# Shaping an antibody Fv against a Mesorhizobium DUF6894 protein

An arginine stood out on one strand of the target, a DUF6894 domain-containing protein from Mesorhizobium. It shared the site with an aspartate, several nonpolar side chains and a largely polar loop.

Target sequence: MARFFFDLTDDGEVFPDPEGTEIASREAAEDEAARALLEMAKDRMPDGTFREVAIHVRDHTSKLLFTVKVTVDLVREPPDR

Starting Fv: VH: QVQLQESGPGLVKPSETLSLTCTVSGFSMSTAVIHWVRQAPGKGLEWLGVIDAEGLTDYNTPFTSRLTISVDTSKNQFSLKLSSVTAADTAVYYCARLGARVLDHWGQGTLVTVSS VL: EIVLTQSPDFQSVTPKEKVTITCRASQSVGASLHWYQQKPDQSPKLLIKHASTLQSGIPSRFSGSGSGTDFTLTINSLEAEDAATYYCQQNYDRPLTFGQGTKLEIK

In silico complex, binder last:
């Protein structure tokens, strides 16, 4: 068990995790970050043509361990000539 | 009342080892995370490294071959050794606590002068 | 490593004036940017944490703003005791780095 901190970034707005969560392993923290990211990204879309949501995961020394990120780009094809 | 206090010799000869102690109180040693930072006279702040209560360390790259940070939880002490010092290592040395994910409390610092 | 560049390096200011100090990061640090005050012969003292959160015991004339790469420390109605050097510091990624400092003096 180790304590991990999950900081959220949503198009430049930052939501720090002050408390952290006890999780069994680094691998379990990766799974939790990915699951939480997808849940949050779903709730924050679909305005506009671009959105980026990320979770930055740190250990108890505040060392950045990894980041999971979702980017949505609406890309319009040019019309036929 | 979180307190940190650095101590050690004020003068160290070139090529010798600089040895410092940070004595702490007012917070739990079992979760302590201590950073070391130095400041050359009239200069800015330079991060040296970090240690947790279990002795896990991470060092700033320029210092990896010369720097050792350690902990003695029975004495509430963190220690820093920097080998093979030169005049460039003359600085005030600080220990600081990581609290609420930021360095929120610093010791008063101790000046170490490297001189023949 | 992430370089923090402060502006200005030095400023001579009159009491009661508003002072603005900027810190620019060489890459995004999110909100992992903190501000410290250091008076002569003293250790750094935490003022602002996480870009904009005022540390307990710090006067409300201090405020911080910004995210990503551009950050600002503001002192509203400067007091004589605010003469000091101010540093920004990031702990987004290691090594931890500090800005070069901004020295404020009283006219």
């Amino acid at each position: 068990m180790a304590r991990f901190f999950f900081d959220l970034t949503d198009d430049g707005e930052v939501f720090p995790d002050p408390e952290g969560t006890e999780i069994a392993s680094r691998e379990a923290a990766e799974d939790e970050a990915a699951r939480a990211l997808l849940e949050m990204a779903k709730d924050r879309m679909p305005d506009g043509t671009f959105r980026e949501v990320a979770i930055h995961v740190r250990d108890h020394t505040s060392k950045l361990l990894f980041t999971v990120k979702v980017t949505v780009d609406l890309v319009r094809e040019p019309p036929d000539r | 009342q979180v307190q940190l206090q650095e101590s050690g010799p004020g003068l160290v000869k070139p090529s010798e080892t600089l040895s410092l102690t940070c004595t702490v109180s007012g917070f739990s040693m079992s979760t302590a995370v201590i950073h070391w930072v130095r400041q050359a006279p009239g200069k800015g702040l330079e991060w040296l490294g970090v240690i947790d209560a279990e002795g896990l360390t991470d060092y700033n790259t320029p210092f990896t071959s010369r720097l050792t940070i350690s902990v003695d939880t029975s004495k509430n002490q963190f220690s820093l050794k920097l080998s093979s010092v030169t005049a460039a290592d003359t600085a005030v040395y600080y220990c600081a606590r990581l609290g609420a994910r930021v360095l929120d409390h610093w010791g008063q610092g101790t000046l170490v002068t490297v001189s023949s | 490593e992430i370089v923090l560049t402060q502006s200005p390096d030095f400023q001579s200011v009159t009491p009661k004036e508003k002072v603005t100090i900027t810190c620019r990061a060489s890459q995004s640090v999110g909100a992992s940017l903190h501000w410290y005050q250091q008076k002569p012969d003293q250790s750094p003292k935490l003022l602002i944490k996480h870009a904009s959160t005022l540390q307990s015991g710090i006067p409300s004339r201090f405020s911080g703003s910004g995210s990503g790469t551009d950050f600002t420390l503001t002192i509203n109605s400067l007091e004589a005791e605010d003469a000091a050097t101010y540093y920004c510091q990031q702990n987004y990624d290691r090594p931890l780095t500090f800005g070069q400092g901004t020295k404020l003096e009283i006219k």

All structures and binding changes here were computed by a predictive model, not measured. Numbering runs sequentially along each chain, and binder residues are marked heavy or light.

## Step 1. Heavy 54 and 100

The first edits put aspartate in place of heavy Glu54 and glutamate in place of heavy Ala100. Neither original residue touched the target steadily. With these edits, the binder's predicted rank stayed alongside that of the starting design, which remained the current lead. The new side chains also found no steady partner, which probably explained the indifference.

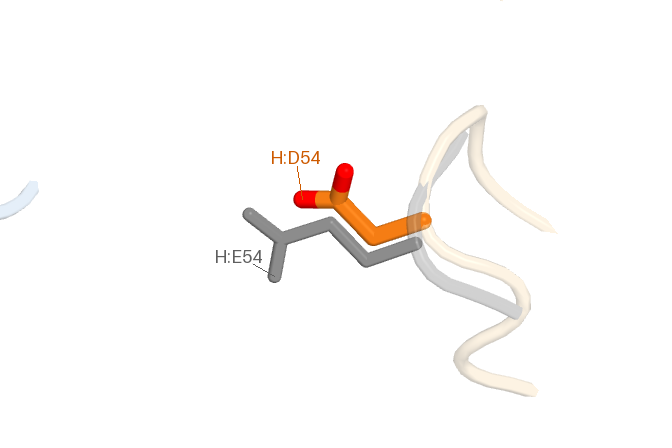
Aspartate (orange) in place of heavy Glu54 (gray), with no target residue (blue in other close-ups) near enough to draw. The close-ups each come from a single predicted structure, whose polar contacts are dashed; the discussion ignores those that don't recur across predictions.

## Step 2. Heavy 58 and light 92

Serine went in place of both heavy Asp58, which grazed target Lys63, and light Tyr92, which lay against target Leu64 and hydrogen-bonded through its backbone to target Arg58. When we introduced them, we saw far looser predicted binding. No reliable pose emerged; losing the aromatic ring was one plausible cause.

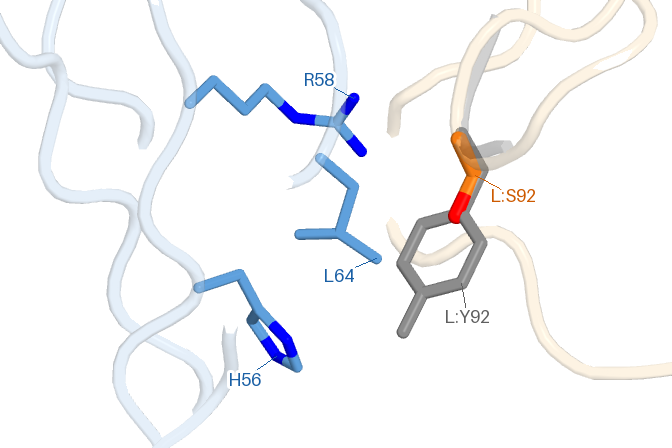
Serine in place of light Tyr92, overlaid on the earlier pose near target His56, Arg58 and Leu64.

## Step 3. Heavy 33 and 52

This step put asparagine in place of heavy Val33, which rested on target Thr61, and histidine in place of heavy Asp52, which hydrogen-bonded to target His60. Checked in silico, the pair looked like a large downgrade. The binder's position became uncertain, perhaps because the target loop suited the original nonpolar contact and compact acceptor better.

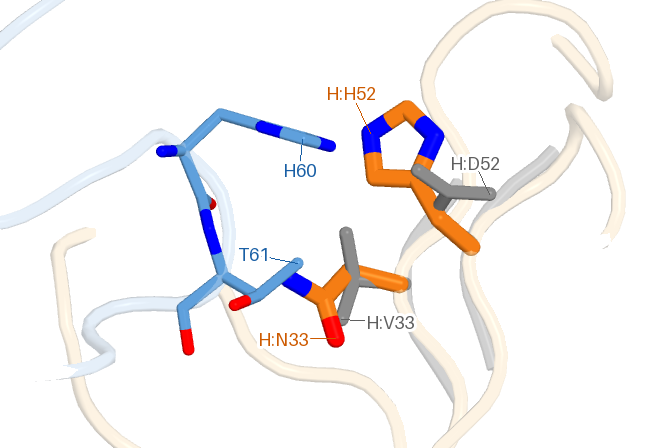
Histidine in place of heavy Asp52 and asparagine in place of heavy Val33, overlaid on the earlier pose near target His60 and Thr61.

## Step 4. Heavy 33 and light 92

Isoleucine in place of heavy Val33 and lysine in place of light Tyr92 changed the partners of target Thr61 and Leu64, respectively. Predicted binding afterward was far weaker, with no dependable pose. Lysine may have been repelled by target Arg58, although the bulkier isoleucine could also have contributed.

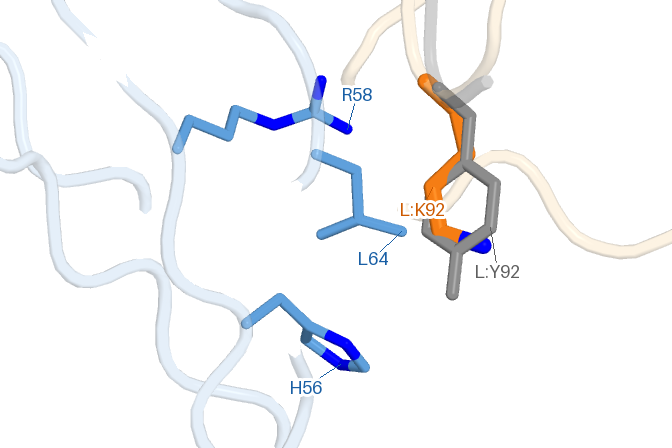
Lysine in place of light Tyr92, near target His56, Arg58 and Leu64.

## Step 5. Heavy 58 and light 32

Next came isoleucine in place of heavy Asp58 and aspartate in place of light Ser32. The originals only brushed target Lys63 and Arg58, respectively. With these edits, the binder was predicted to rank far below the current lead. It could not be placed reliably, and such faint original contacts did not explain the loss.

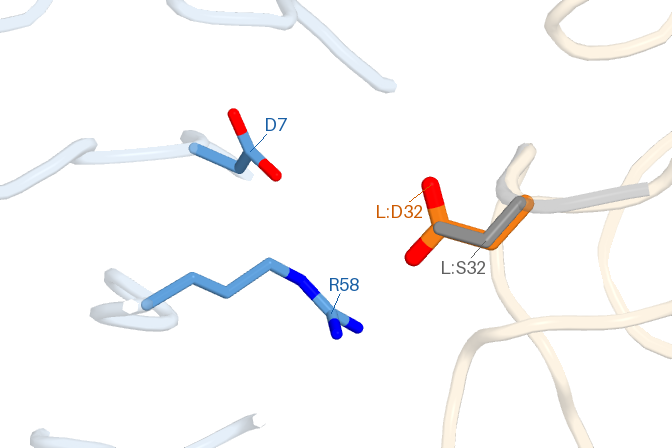
Aspartate in place of light Ser32, overlaid on the earlier pose near target Asp7 and Arg58.

## Step 6. Heavy 100 and 101

Glutamate went in place of both heavy Ala100, which lacked a steady partner, and heavy Arg101. This CDR-H3 arginine lay on target Phe5, formed a salt bridge with target Asp7 and hydrogen-bonded to the backbone of target Asp17, but sat near the like charge of target Arg58. On introducing the pair, we saw roughly steady predicted binding, and the current lead stayed.

Heavy Glu100 made no steady contact. Heavy Glu101 paired with target Arg58 while facing the like charge of target Asp7, apparently exchanging one attraction and one repulsion for their opposites. New packing of heavy Leu98 on target Ser62 and light His50 on target Pro16 may have offset the other lost contacts.

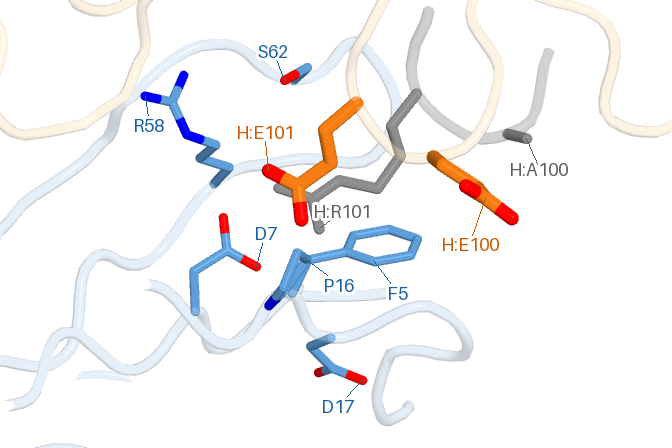
Glutamate in place of heavy Arg101 and Ala100, near target Phe5, Asp7, Asp17 and Arg58.

## Step 7. Light 30 and 94

The edits were tyrosine in place of light Gly30, which skimmed target Val14, and serine in place of light Arg94, which hydrogen-bonded to the backbone and side chain of target Thr61 and leaned on target Lys63. In silico, this looked like a severe downgrade, and the pose was unresolved. Serine was probably too short to keep those bonds, and tyrosine may have crowded the strands.

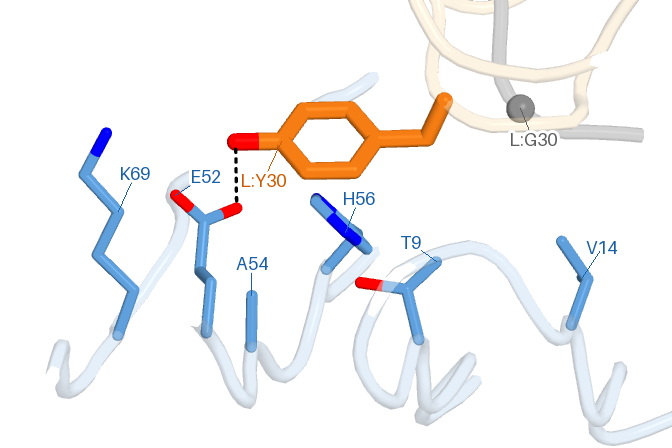
Tyrosine in place of light Gly30, near target residues including Thr9, Val14 and His56.

## Step 8. Heavy 101 and light 92

Lysine went in place of heavy Arg101, the partner of target Asp7, and aspartate in place of light Tyr92, the partner of target Leu64. Computed binding after these edits was much weaker. No trustworthy pose remained. Lysine kept the charge but lacked arginine's flat hydrogen-bonding group, while aspartate removed a ring; either could have mattered.

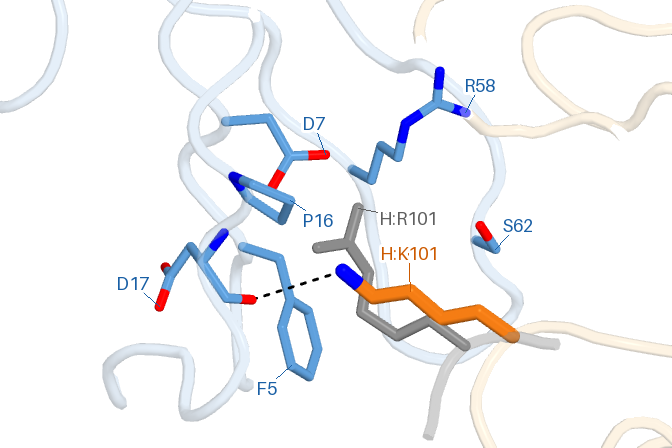
Lysine in place of heavy Arg101, near target Phe5, Asp7, Asp17 and Arg58.

## Step 9. Light 92 and 94

CDR-L3 received phenylalanine in place of light Tyr92, beside target Leu64, and isoleucine in place of light Arg94, beside target Thr61 and Lys63. With both, the binder fell far below the current lead in predicted rank. Its placement was uncertain. Isoleucine's inability to form side-chain hydrogen bonds seemed the likelier cause, though the lost tyrosine hydroxyl could not be excluded.

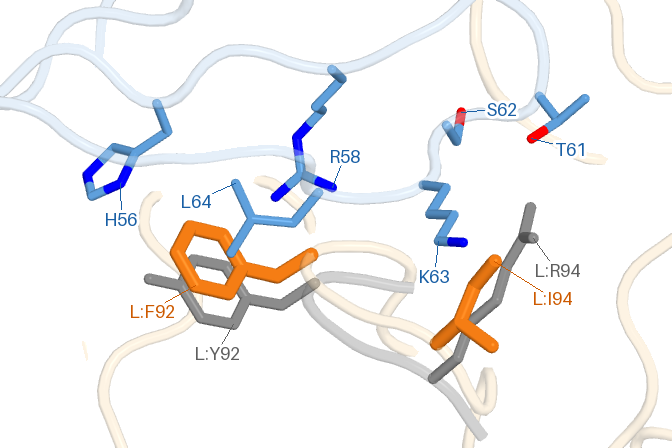
Phenylalanine in place of light Tyr92 and isoleucine in place of light Arg94, near target Arg58, Thr61, Lys63 and Leu64.

## Step 10. Heavy 33 and 101

Glutamine went in place of heavy Val33, which touched target Thr61, and methionine in place of heavy Arg101, which engaged target Phe5, Asp7 and Asp17. Introducing them gave far looser predicted binding and no settled pose. Unlike arginine or glutamate, methionine could pair with neither nearby target charge, which may have hurt; glutamine may also have fitted poorly.

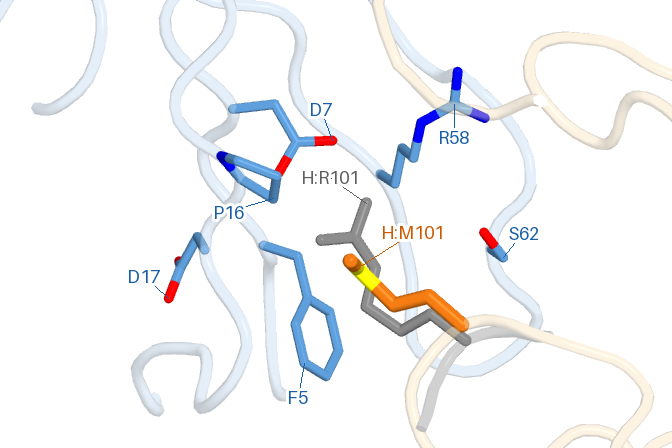
Methionine in place of heavy Arg101, overlaid on the earlier pose near target Phe5, Asp7, Asp17 and Arg58.

## Step 11. Light 91 and 92

This step put aspartate in place of light Asn91 and tryptophan in place of light Tyr92. Both originals hydrogen-bonded through their backbones to target Arg58, and the tyrosine also met target Leu64. Checked computationally, the variant looked like an upgrade and became the current lead.

Light Trp92 kept its backbone bond but lay against target His56, while light Asp91 only grazed target Arg58 and Ser62. The new ring contact or the negative charge near the arginine might have helped.

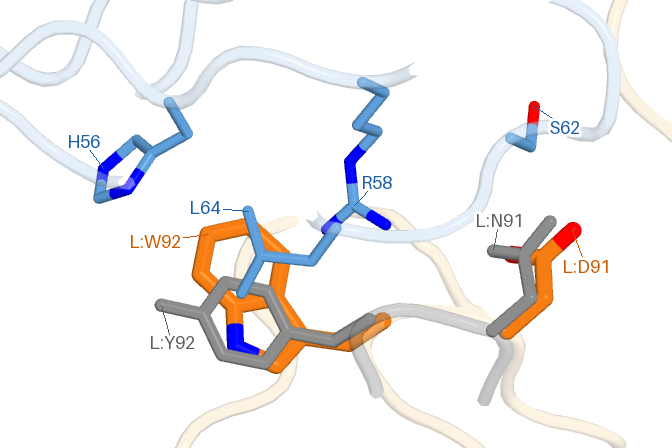
Tryptophan in place of light Tyr92 and aspartate in place of light Asn91, near target His56, Arg58, Ser62 and Leu64.

## Step 12. Heavy 58 and 98, light 92

The edits were glutamate in place of heavy Asp58, near target Lys63; serine in place of heavy Leu98, against target Thr61; and leucine in place of light Trp92, against target His56. Modelled binding afterward was far weaker. No pose was secure, possibly because two packing side chains had shrunk at once.

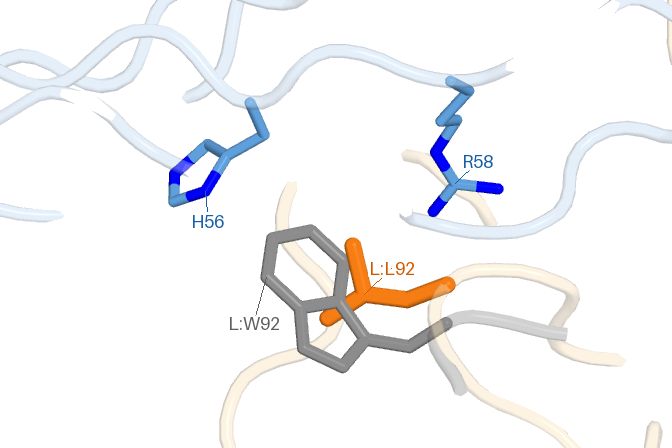
Leucine in place of light Trp92, near target His56 and Arg58.

## Step 13. Heavy 98 and light 94

Glycine in place of heavy Leu98 and glutamine in place of light Arg94 altered two partners of target Thr61. With these edits, the binder was expected to rank far below the current lead. It found no convincing position. Glycine offered no side chain for packing, and glutamine may have lacked arginine's reach.

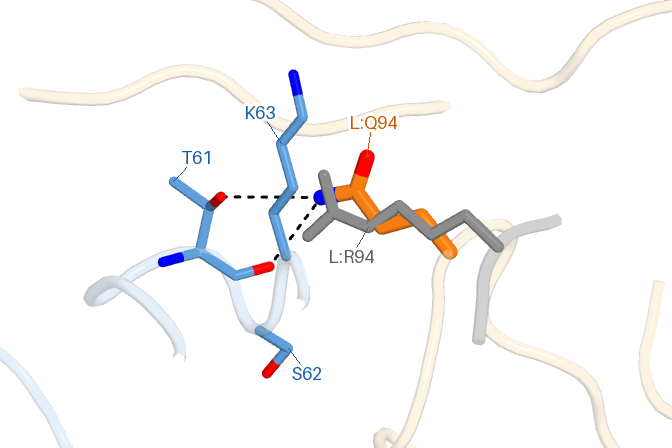
Glutamine in place of light Arg94, near target Thr61, Ser62 and Lys63.

## Step 14. Heavy 98 and light 94 again

The same partners of target Thr61 changed differently, with phenylalanine in place of heavy Leu98 and leucine in place of light Arg94. Once we introduced them, predicted binding was much looser. The pose was unclear, but added nonpolar surface apparently did not make up for the arginine's hydrogen bonds, and the ring may have been too bulky.

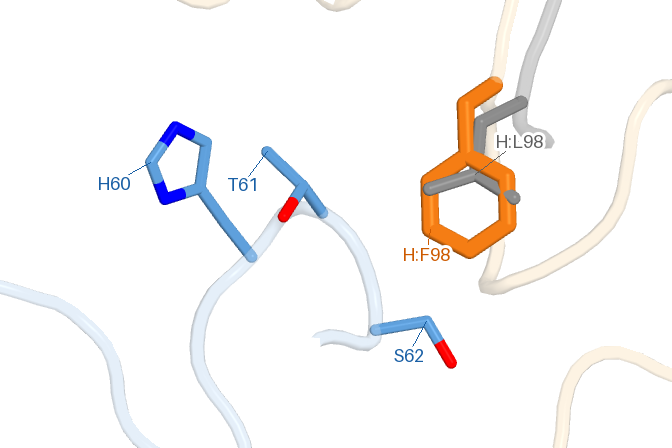
Phenylalanine in place of heavy Leu98, near target His60, Thr61 and Ser62.

## Step 15. Heavy 100, light 30 and 92

Glutamate went in place of heavy Ala100, which had no steady contact; leucine in place of light Gly30, which skimmed target Val14; and tyrosine in place of light Trp92, which rested on target His56. In silico, the combination looked like an upgrade, and all three edits passed into the current lead.

Light Leu30 settled against target Thr9, Val14 and His56, and light Tyr92 returned to target Leu64. Heavy Glu100 remained unpartnered, and heavy Asp52 lost packing against target His60. Leucine's coverage of the strands was the most plausible benefit, although no variant isolated it.

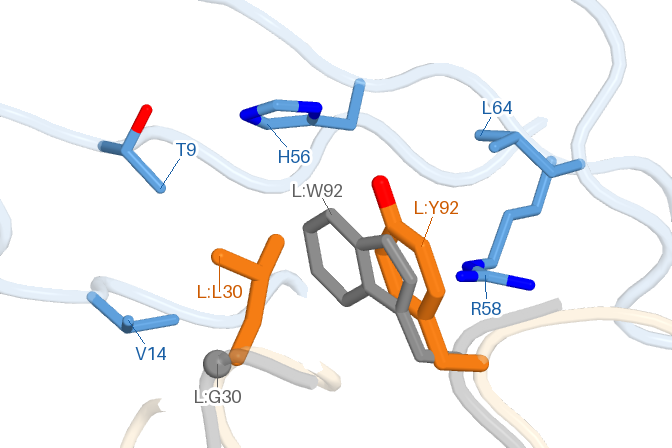
Tyrosine in place of light Trp92 and leucine in place of light Gly30, near target Thr9, Val14, His56, Arg58 and Leu64.

## Step 16. Heavy 101 and light 30

Tyrosine went in place of heavy Arg101, salt-bridged to target Asp7, and phenylalanine in place of light Leu30, seated on target Thr9, Val14 and His56. Predicted binding after these edits was far weaker.

Heavy Tyr101 lay against target Phe5, Asp17 and Pro18, hydrogen-bonding to the backbones of the latter two, and contacts appeared elsewhere with target Arg58, His60 and Ser62. However, the salt bridge vanished, light Phe30 missed target Val14, and light Tyr92 lost its backbone bond to target Arg58. These losses apparently outweighed the gains.

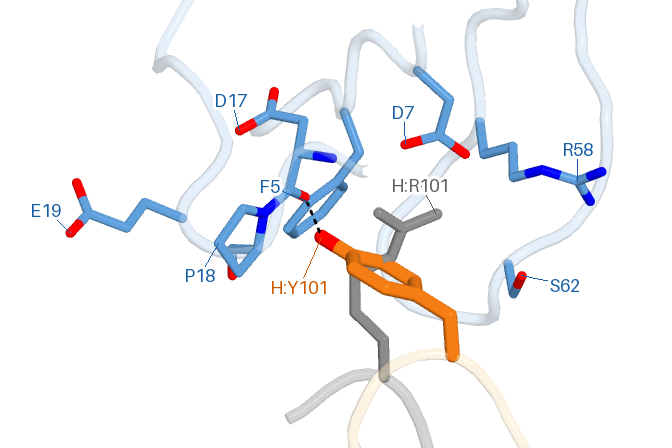
Tyrosine in place of heavy Arg101, near target Phe5, Asp7, Asp17, Pro18 and Arg58.

## Step 17. Light 31 and 32

CDR-L1 received isoleucine in place of light Ala31, which touched target Val14, and asparagine in place of light Ser32, which brushed target Arg58. With these edits, the binder was predicted to rank above the current lead, and it took that place.

Light Ile31 reached both target Val14 and Pro16, whereas light Asn32 still only brushed the arginine. Broader nonpolar packing was a likely reason, though asparagine's share was unknown.

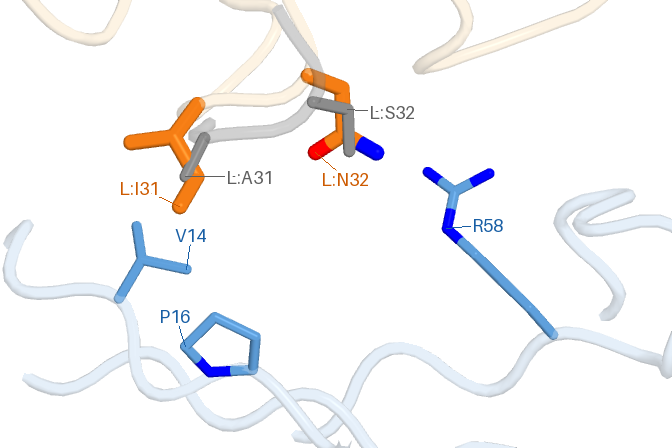
Isoleucine in place of light Ala31 and asparagine in place of light Ser32, near target Val14, Pro16 and Arg58.

## What this target wanted from a binder

The design from step 17 was the best overall, with a predicted rank far above the start and a confidently modelled interface. It carried heavy Glu100 and light Leu30, Ile31, Asn32 and Asp91.

Final Fv: VH: QVQLQESGPGLVKPSETLSLTCTVSGFSMSTAVIHWVRQAPGKGLEWLGVIDAEGLTDYNTPFTSRLTISVDTSKNQFSLKLSSVTAADTAVYYCARLGERVLDHWGQGTLVTVSS VL: EIVLTQSPDFQSVTPKEKVTITCRASQSVLINLHWYQQKPDQSPKLLIKHASTLQSGIPSRFSGSGSGTDFTLTINSLEAEDAATYYCQQDYDRPLTFGQGTKLEIK

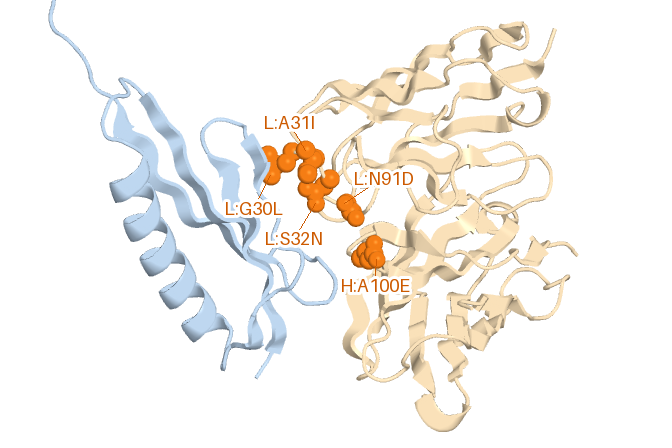
The final complex, with the target pale blue, the binder pale orange and side chains that differ from the start as orange spheres.

The predictions favored branched nonpolar side chains at light 30 and 31, covering target Thr9, Val14, Pro16 and His56. Target Arg58 was held by the backbones of light Asp91 and Tyr92, and every lead had tyrosine or tryptophan at light 92. Along the target loop, the favored arrangement kept heavy Val33 and Leu98 against Thr61, light Arg94 hydrogen-bonded to that threonine, and heavy Asp52 bonded to target His60. Heavy 101, near the opposite charges of target Asp7 and Arg58, suited arginine, with glutamate comparable in the one setting tried.

The predictions disfavored variants that replaced light Arg94 or the heavy residues gripping that loop, put an aromatic ring at light 30, removed the ring at light 92, or left heavy 101 uncharged. Because edits always came in groups, these cautions applied more firmly to the combinations than to any single residue.